# Shaping a nanobody against an AAA-ATPase

The target, an AAA-ATPase or one domain of it: MGAVTLVGDRQTGKTHGLLAVAVADAIRGRRVVYQAQTLTVAYDHMRDVAEMIPETLIRRVSRTNGKYRIELFNGGVVWFRSHGQEALPASRRIDTYLLDDWASSWVPKAASAAEFLYVAQMAEDA

The starting binder, a nanobody of 126 residues: QVQLVESGGGSVQAGGSLRLSCAASGNTSSIRAVGWFRQAPGKEREGVAALSRRYGSTYYADSVKGRFTVSLDNAKNTVYLQMNSLKPEDTALYYCAASKLPPGYSLDWDDVADYWGQGTQVTVSA

The site on the target runs from a helical face (Tyr43, Met46, Arg47, Ala50, Glu51, Glu55) through Ile58 and a strand (Arg59, Arg60, Val61, Ser62) to the loop residues Arg63 and Thr64, with Phe73 nearby. The binder's CDR1 and CDR2 meet the glutamates, and CDR3 covers the rest. Numbering is sequential along each chain, rather than by an antibody scheme.

Nothing here is measured: every structure and outcome is a computed prediction. Each design substitutes binder residues in the baseline, the best design so far.

## Design 1: Tyr55 to His, Leu101 to Ile

Problem: The binder's Tyr55 (CDR2) rests on target Glu55, and its Leu101 (CDR3) on target Tyr43, Met46, Arg47 and Val61. With His and Ile there, how would it fare?

Solution: Likely on par with the baseline, which stays. His55 still rests on target Glu55, while Ile101 keeps Leu's contacts except Met46. Similar side chains probably fill similar roles, and the pair is tolerated even though binder Arg32 loses its salt bridge to target Glu55.

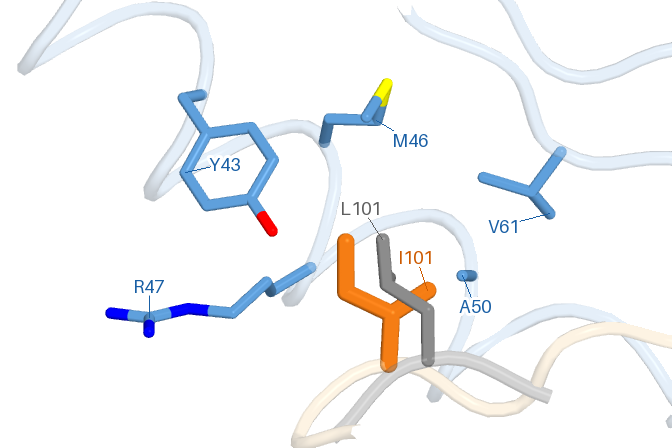
Leu101 to Ile, old side chain gray and new orange, with target Tyr43, Met46, Arg47, Ala50 and Val61 in blue. Throughout, dashed lines are the polar contacts of just the one model drawn; the text follows the consensus of the predictions, so the two can differ.

## Design 2: Ser52 to Arg, Pro102 to Thr

Problem: The binder's Ser52 (CDR2) hydrogen-bonds to target Glu55, and its Pro102 (CDR3) lies against target Ala50 and Glu55. If we substitute Arg and Thr, do we lose predicted affinity?

Solution: Yes, predicted affinity falls, and no reliable binding pose emerges. Arg may crowd a spot suited to Ser, or Thr may loosen a loop that Pro stiffens.

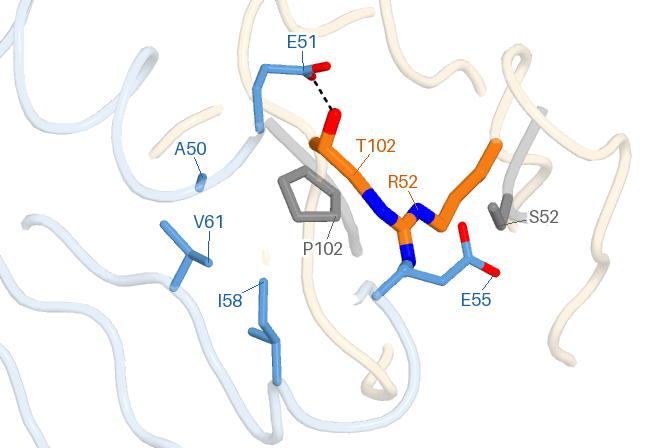
Pro102 to Thr and Ser52 to Arg, near target Ala50, Glu51, Glu55, Ile58 and Val61.

## Design 3: Ser106 to Thr, Val112 to Ile

Problem: In CDR3, Ser106 pairs backbones with target Arg59 and touches target Arg60, while Val112 sits on target Val61, Ser62 and Arg63. Is predicted binding better with Thr and Ile, or not?

Solution: Better, yes, by prediction, and this becomes the baseline. Thr106 keeps the Arg60 contact without the backbone bond, and Ile112 keeps Val's partners. Binder Asp114 gains a salt bridge to target Arg63, though binder Asp111 loses a backbone bond there. The added methyl groups may tighten the packing, but neither substitution can take sole credit.

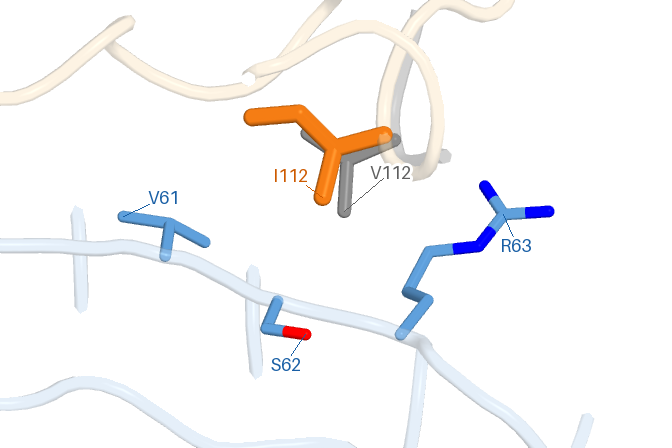
Val112 to Ile, beside target Val61, Ser62 and Arg63.

## Design 4: Ala33 to Ser, Thr106 to Ser

Problem: The binder's Ala33 (CDR1) has no lasting target contact, and its Thr106 leans on target Arg60. Plainly, is Ser at both positions expected to help or harm binding?

Solution: Harm, in the model. Ser33 stays clear of the target, and Ser106 only grazes target Arg59. Thr's branch may steady this stretch of CDR3, although an indirect effect of Ser33 remains possible.

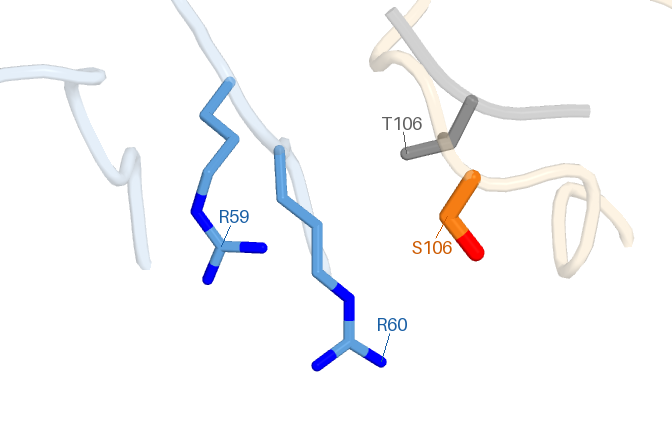
Thr106 to Ser, beside target Arg59 and Arg60.

## Design 5: Pro102 to Val, Ile112 to Val

Problem: The binder's Pro102 touches target Ala50 and Glu55, and its Ile112 covers target Val61, Ser62 and Arg63. Does Val at both compromise predicted binding?

Solution: Yes, it is predicted to. Val102 touches only Glu55, while Val112 keeps Ile's partners. Despite new hydrogen bonds elsewhere, salt bridges break from binder Arg32 to target Glu55 and from binder Arg54 to target Glu51. A looser loop or thinner packing could be responsible.

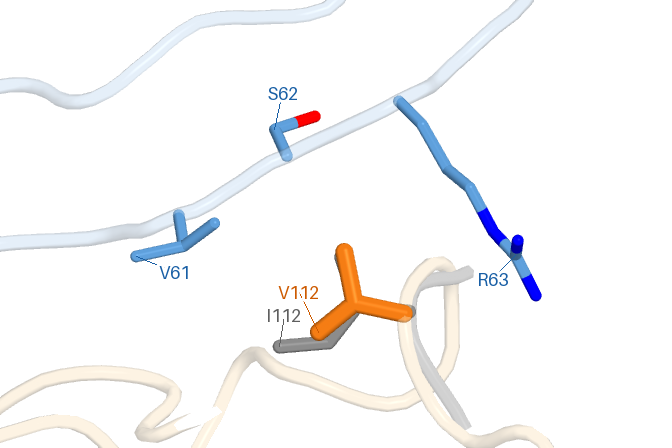
Ile112 to Val, beside target Val61, Ser62 and Arg63.

## Design 6: Tyr55 to His, Tyr105 to Lys

Problem: The binder's Tyr55 touches target Glu55, while its Tyr105 (CDR3) pairs backbones with target Arg59 and lies on target Phe73. How would it fare carrying His55 and Lys105?

Solution: Likely worse than the baseline. His55 keeps its contact, and Lys105 retains Tyr's while adding a backbone bond to target Ile58. Binder Arg32 loses its bridge to target Glu55. Since His55 is tolerated in design 1, suspicion falls on Lys, probably a poorer partner for Phe73 than an aromatic ring.

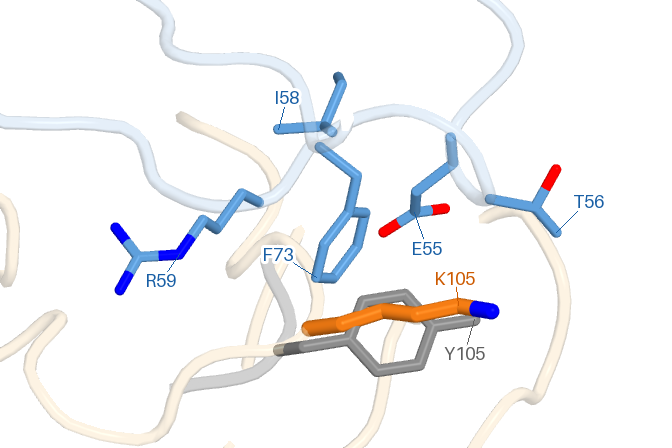
Tyr105 to Lys, near target Glu55, Thr56, Ile58, Arg59 and Phe73.

## Design 7: Tyr105 to Ile, Asp108 to Asn

Problem: The binder's Tyr105 meets target Arg59 and Phe73, and its Asp108 (CDR3) forms a salt bridge with target Arg60. If we substitute Ile and Asn, do we lose predicted affinity?

Solution: Yes, computed affinity drops. Ile105 still reaches Phe73 but gives up the backbone bond, and neutral Asn108 merely leans on Arg60. Either loss could loosen the hold on the target's strand, and binder Arg32's bridge to target Glu55 goes too.

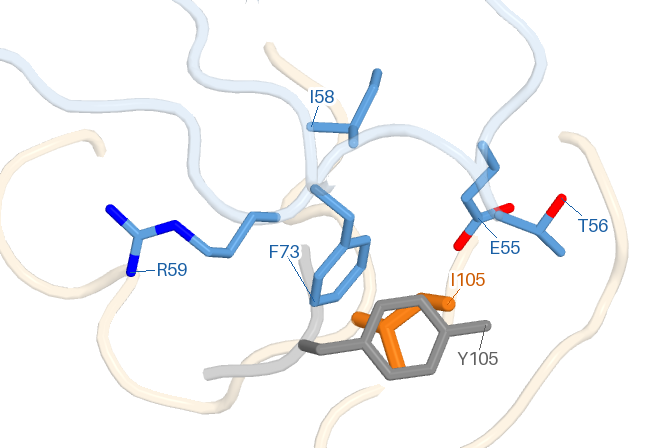
Tyr105 to Ile, near target Glu55, Thr56, Ile58, Arg59 and Phe73.

## Design 8: Ile112 to Gln

Problem: The binder's Ile112 nestles against target Val61, Ser62 and Arg63. Is predicted binding better with Gln, or not?

Solution: Not. It is predicted to be far worse, and the model cannot place the binder with confidence. This lone substitution suggests that a polar amide cannot replace hydrocarbon packing beside target Val61.

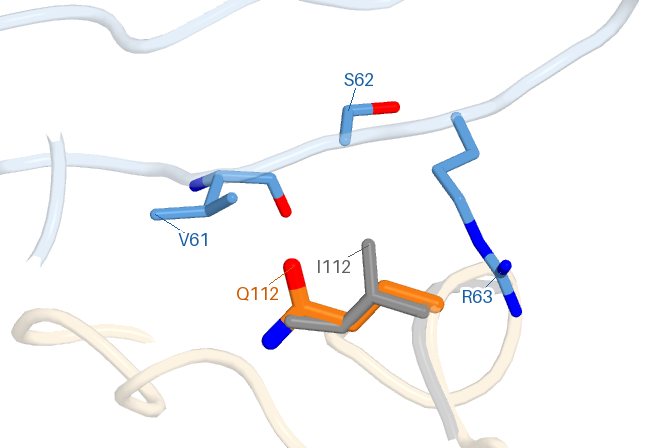
Ile112 to Gln, with target Val61, Ser62 and Arg63.

## Design 9: Ser52 to Lys, Leu101 to Lys

Problem: The binder's Ser52 bonds to target Glu55, and its Leu101 fills the patch of target Tyr43, Met46, Arg47 and Val61. Is Lys at both expected to help or harm binding?

Solution: It harms predicted binding greatly, leaving no dependable pose. Lys101 would bring positive charge into a largely hydrophobic patch beside target Arg47, and Lys52 may be too long. Either could explain the fall.

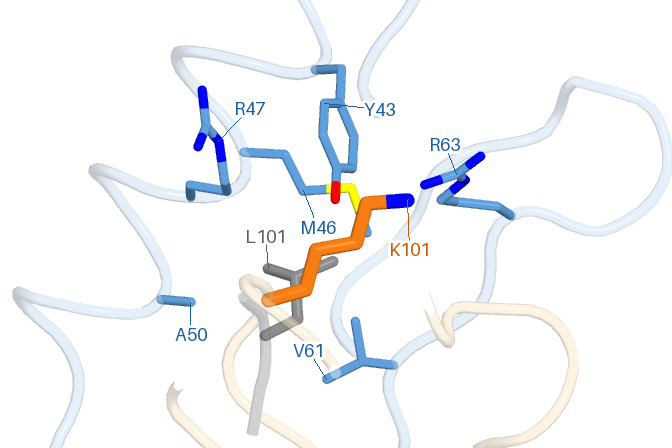
Leu101 to Lys, laid onto the earlier design's pose, with target Tyr43, Met46, Arg47, Ala50, Val61 and Arg63.

## Design 10: Arg54 to Trp, Ile112 to Leu

Problem: The binder's Arg54 (CDR2) forms a salt bridge with target Glu51, and its Ile112 covers target Val61, Ser62 and Arg63. Do Trp and Leu compromise predicted binding?

Solution: Yes, the model says they do. Trp54 touches Glu51 without a charge to pair, and Leu112 only brushes Arg63, suggesting that shape matters as well as hydrophobicity. Binder Arg32 and Ser52 also lose their bonds to target Glu55.

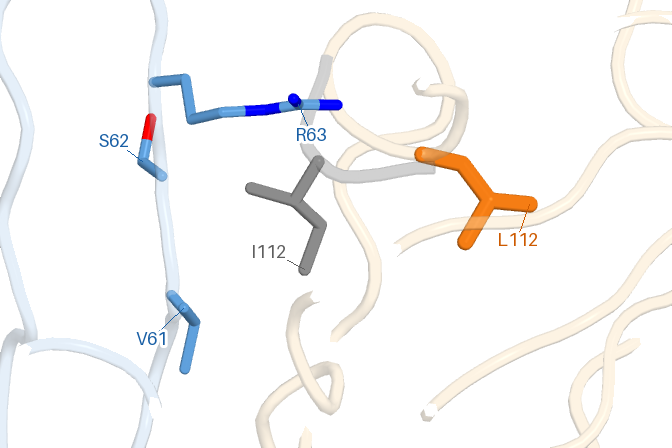
Ile112 to Leu, beside target Val61, Ser62 and Arg63.

## Design 11: Pro103 to Tyr, Asp114 to Tyr

Problem: In CDR3, Pro103 scarcely reaches target Glu55, while Asp114 hydrogen-bonds to target Tyr43 and pairs with target Arg63. How would the binder fare with Tyr at both?

Solution: Likely far worse than the baseline, with no trustworthy pose. The bulky rings may disturb CDR3's shape, and the loss of either Pro's rigidity or Asp's charge could contribute.

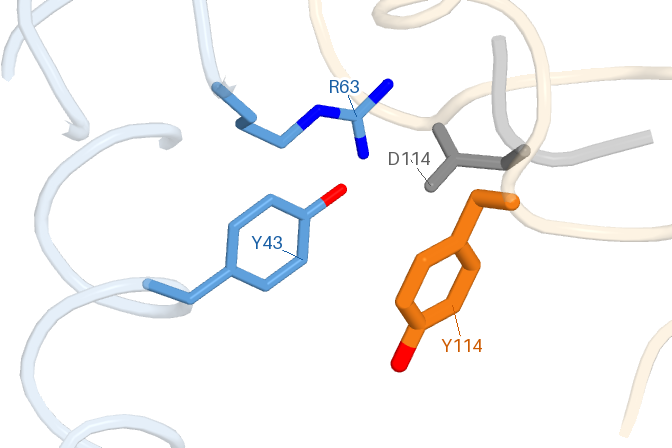
Asp114 to Tyr, with target Tyr43 and Arg63.

## Design 12: Arg32 to Glu

Problem: The binder's Arg32 (CDR1) forms salt bridges with target Glu51 and Glu55. If we substitute Glu, do we lose predicted affinity?

Solution: Yes, predicted affinity falls steeply, and the binder finds no convincing placement. Reversing the charge probably turns attraction to those glutamates into repulsion.

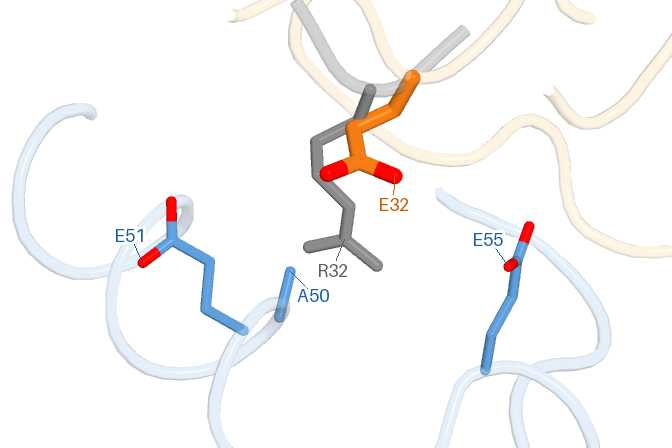
Arg32 to Glu, facing target Ala50, Glu51 and Glu55.

## Design 13: Leu101 to Phe, Asp114 to Glu

Problem: The binder's Leu101 sits on target Tyr43, Met46, Arg47 and Val61, and its Asp114 bonds to target Tyr43 and Arg63. Is predicted binding better with Phe and Glu, or not?

Solution: Better, yes, in the model, and both substitutions join the baseline. Phe101 keeps Leu's contacts and adds target Ala50. Glu114 holds Tyr43 but drops the Arg63 salt bridge. Binder Arg32 gains a bond to target Ala50's backbone, and binder Asp111 regains its backbone bond with target Arg63. Fuller coverage of the hydrophobic patch is a plausible cause, though Phe is not tested alone.

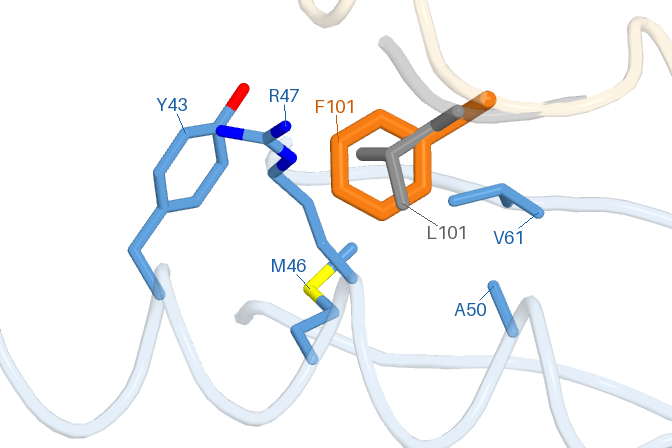
Leu101 to Phe, against target Tyr43, Met46, Arg47, Ala50 and Val61.

## Design 14: Ser52 to Arg

Problem: The binder's Ser52 hydrogen-bonds to target Glu55. Is Arg, on its own, expected to help or harm binding?

Solution: Harm, by prediction. Arg52 forms a salt bridge with target Glu55 and bonds to target Ala50's backbone, but binder Arg32 loses those very interactions and ends up against the like-charged target Arg47. The new Arg seems to displace its neighbor rather than add grip.

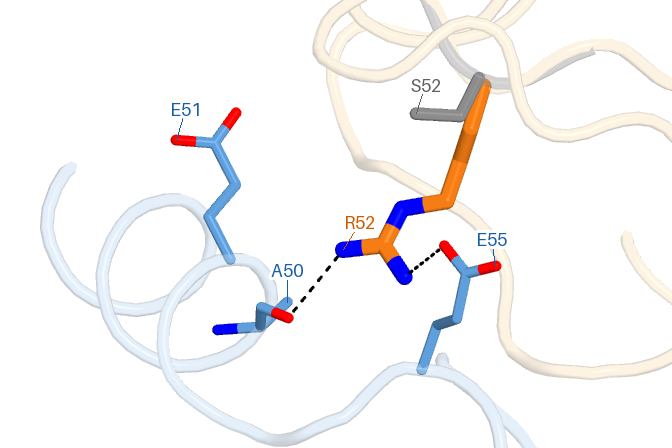
Ser52 to Arg, with the old binder laid onto the new pose, near target Ala50, Glu51 and Glu55.

## Design 15: Asp108 to Glu

Problem: The binder's Asp108 touches target Arg60 and forms a salt bridge with it. Does Glu compromise predicted binding?

Solution: No, it is a predicted improvement and becomes the baseline. Glu108 keeps both interactions, while binder Tyr105 gains a backbone bond to target Ile58 and settles against target Ile58 and Arg59. Some packing is lost elsewhere, but the longer acid may let CDR3 sit better along the strand without giving up the charge pair.

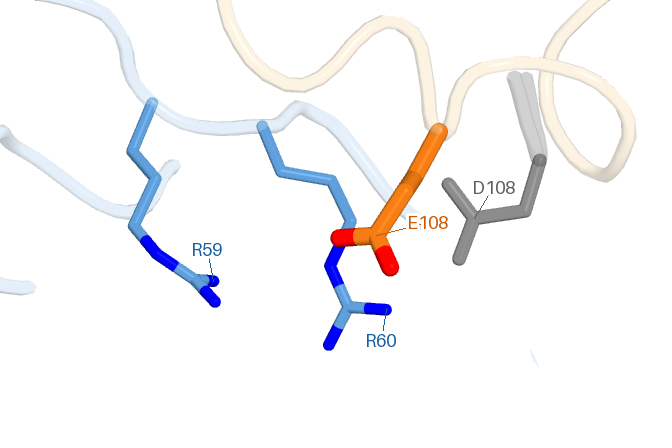
Asp108 to Glu, beside target Arg59 and Arg60.

## Design 16: Ser52 to Arg, with Glu108 in place

Problem: The binder's Ser52 still bonds to target Glu55. How would the current baseline fare carrying Arg there?

Solution: Likely far worse. Arg52 again takes over target Ala50 and Glu55, and binder Arg32 again lands against target Arg47. The same competition seems to be at work, though the contacts do not explain the larger penalty.

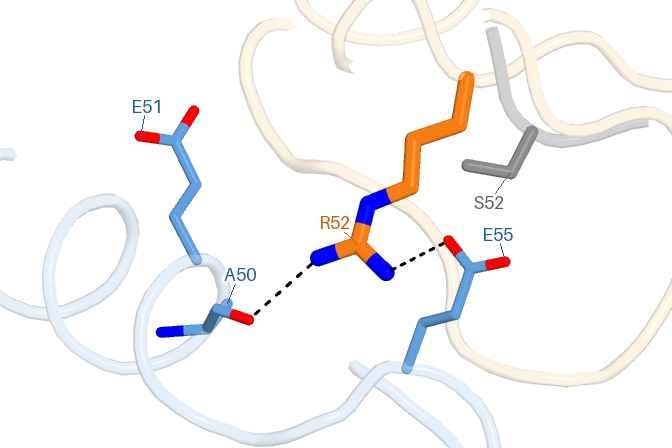
Ser52 to Arg, near target Ala50, Glu51 and Glu55.

## Design 17: Tyr105 to Pro

Problem: The binder's Tyr105 pairs backbones with target Ile58 and Arg59, and lies against both and target Phe73. If we substitute Pro, do we lose predicted affinity?

Solution: Yes, modelled affinity falls. Pro105 keeps only the Phe73 contact, and binder Arg32 lets go of target Ala50 and Glu55. Pro has neither a backbone NH to donate nor an aromatic ring, which probably costs both pairing and packing.

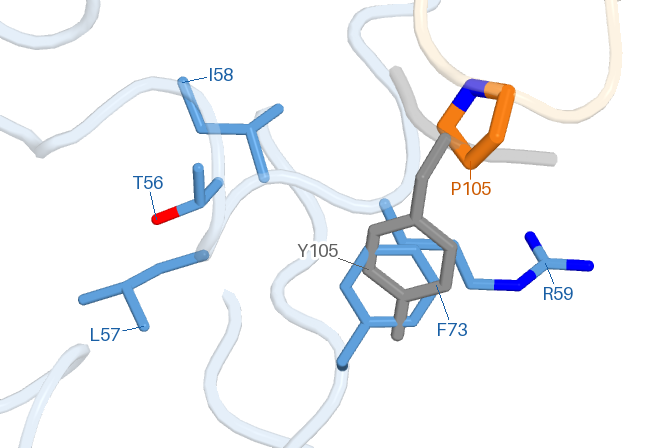
Tyr105 to Pro, near target Thr56, Leu57, Ile58, Arg59 and Phe73.

## The best design

Design 15 is the best overall, carrying Leu101 to Phe, Ser106 to Thr, Asp108 to Glu, Val112 to Ile and Asp114 to Glu, all in CDR3. It is predicted to bind far better than the starting nanobody, with moderate confidence in the interface.

Its sequence: QVQLVESGGGSVQAGGSLRLSCAASGNTSSIRAVGWFRQAPGKEREGVAALSRRYGSTYYADSVKGRFTVSLDNAKNTVYLQMNSLKPEDTALYYCAASKFPPGYTLEWDDIAEYWGQGTQVTVSA

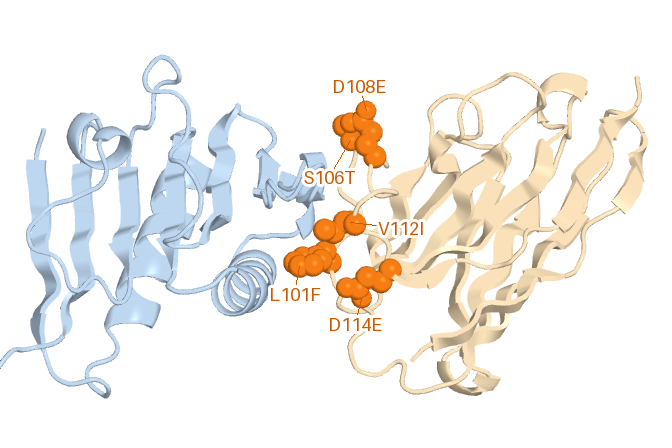
The whole final complex, target pale blue and binder pale orange, with side chains that differ from the start as orange spheres.

## What this target wants

The predictions favor hydrophobic side chains of the right shape: Phe at binder position 101 for the patch around target Tyr43, Met46 and Val61, and Ile at 112 against target Val61 to Arg63. Along the target's strand, they favor binder Tyr105 and Thr106 pairing backbones with it, and Glu108 reaching target Arg60. Binder Asp111 and Glu114 add hydrogen bonds, to target Ser62 to Thr64 and to target Tyr43 respectively. Facing target Glu51 and Glu55, the favored binder arrangement is positive Arg32 and Arg54 with a small Ser52.

The predictions most clearly disfavor an acid at binder position 32, Arg at 52, Pro at 105 and Gln at 112. Paired substitutions also caution against Lys at 52, 101 or 105, neutralizing 54 or 108, Tyr at 114, and replacing Pro102 or Pro103.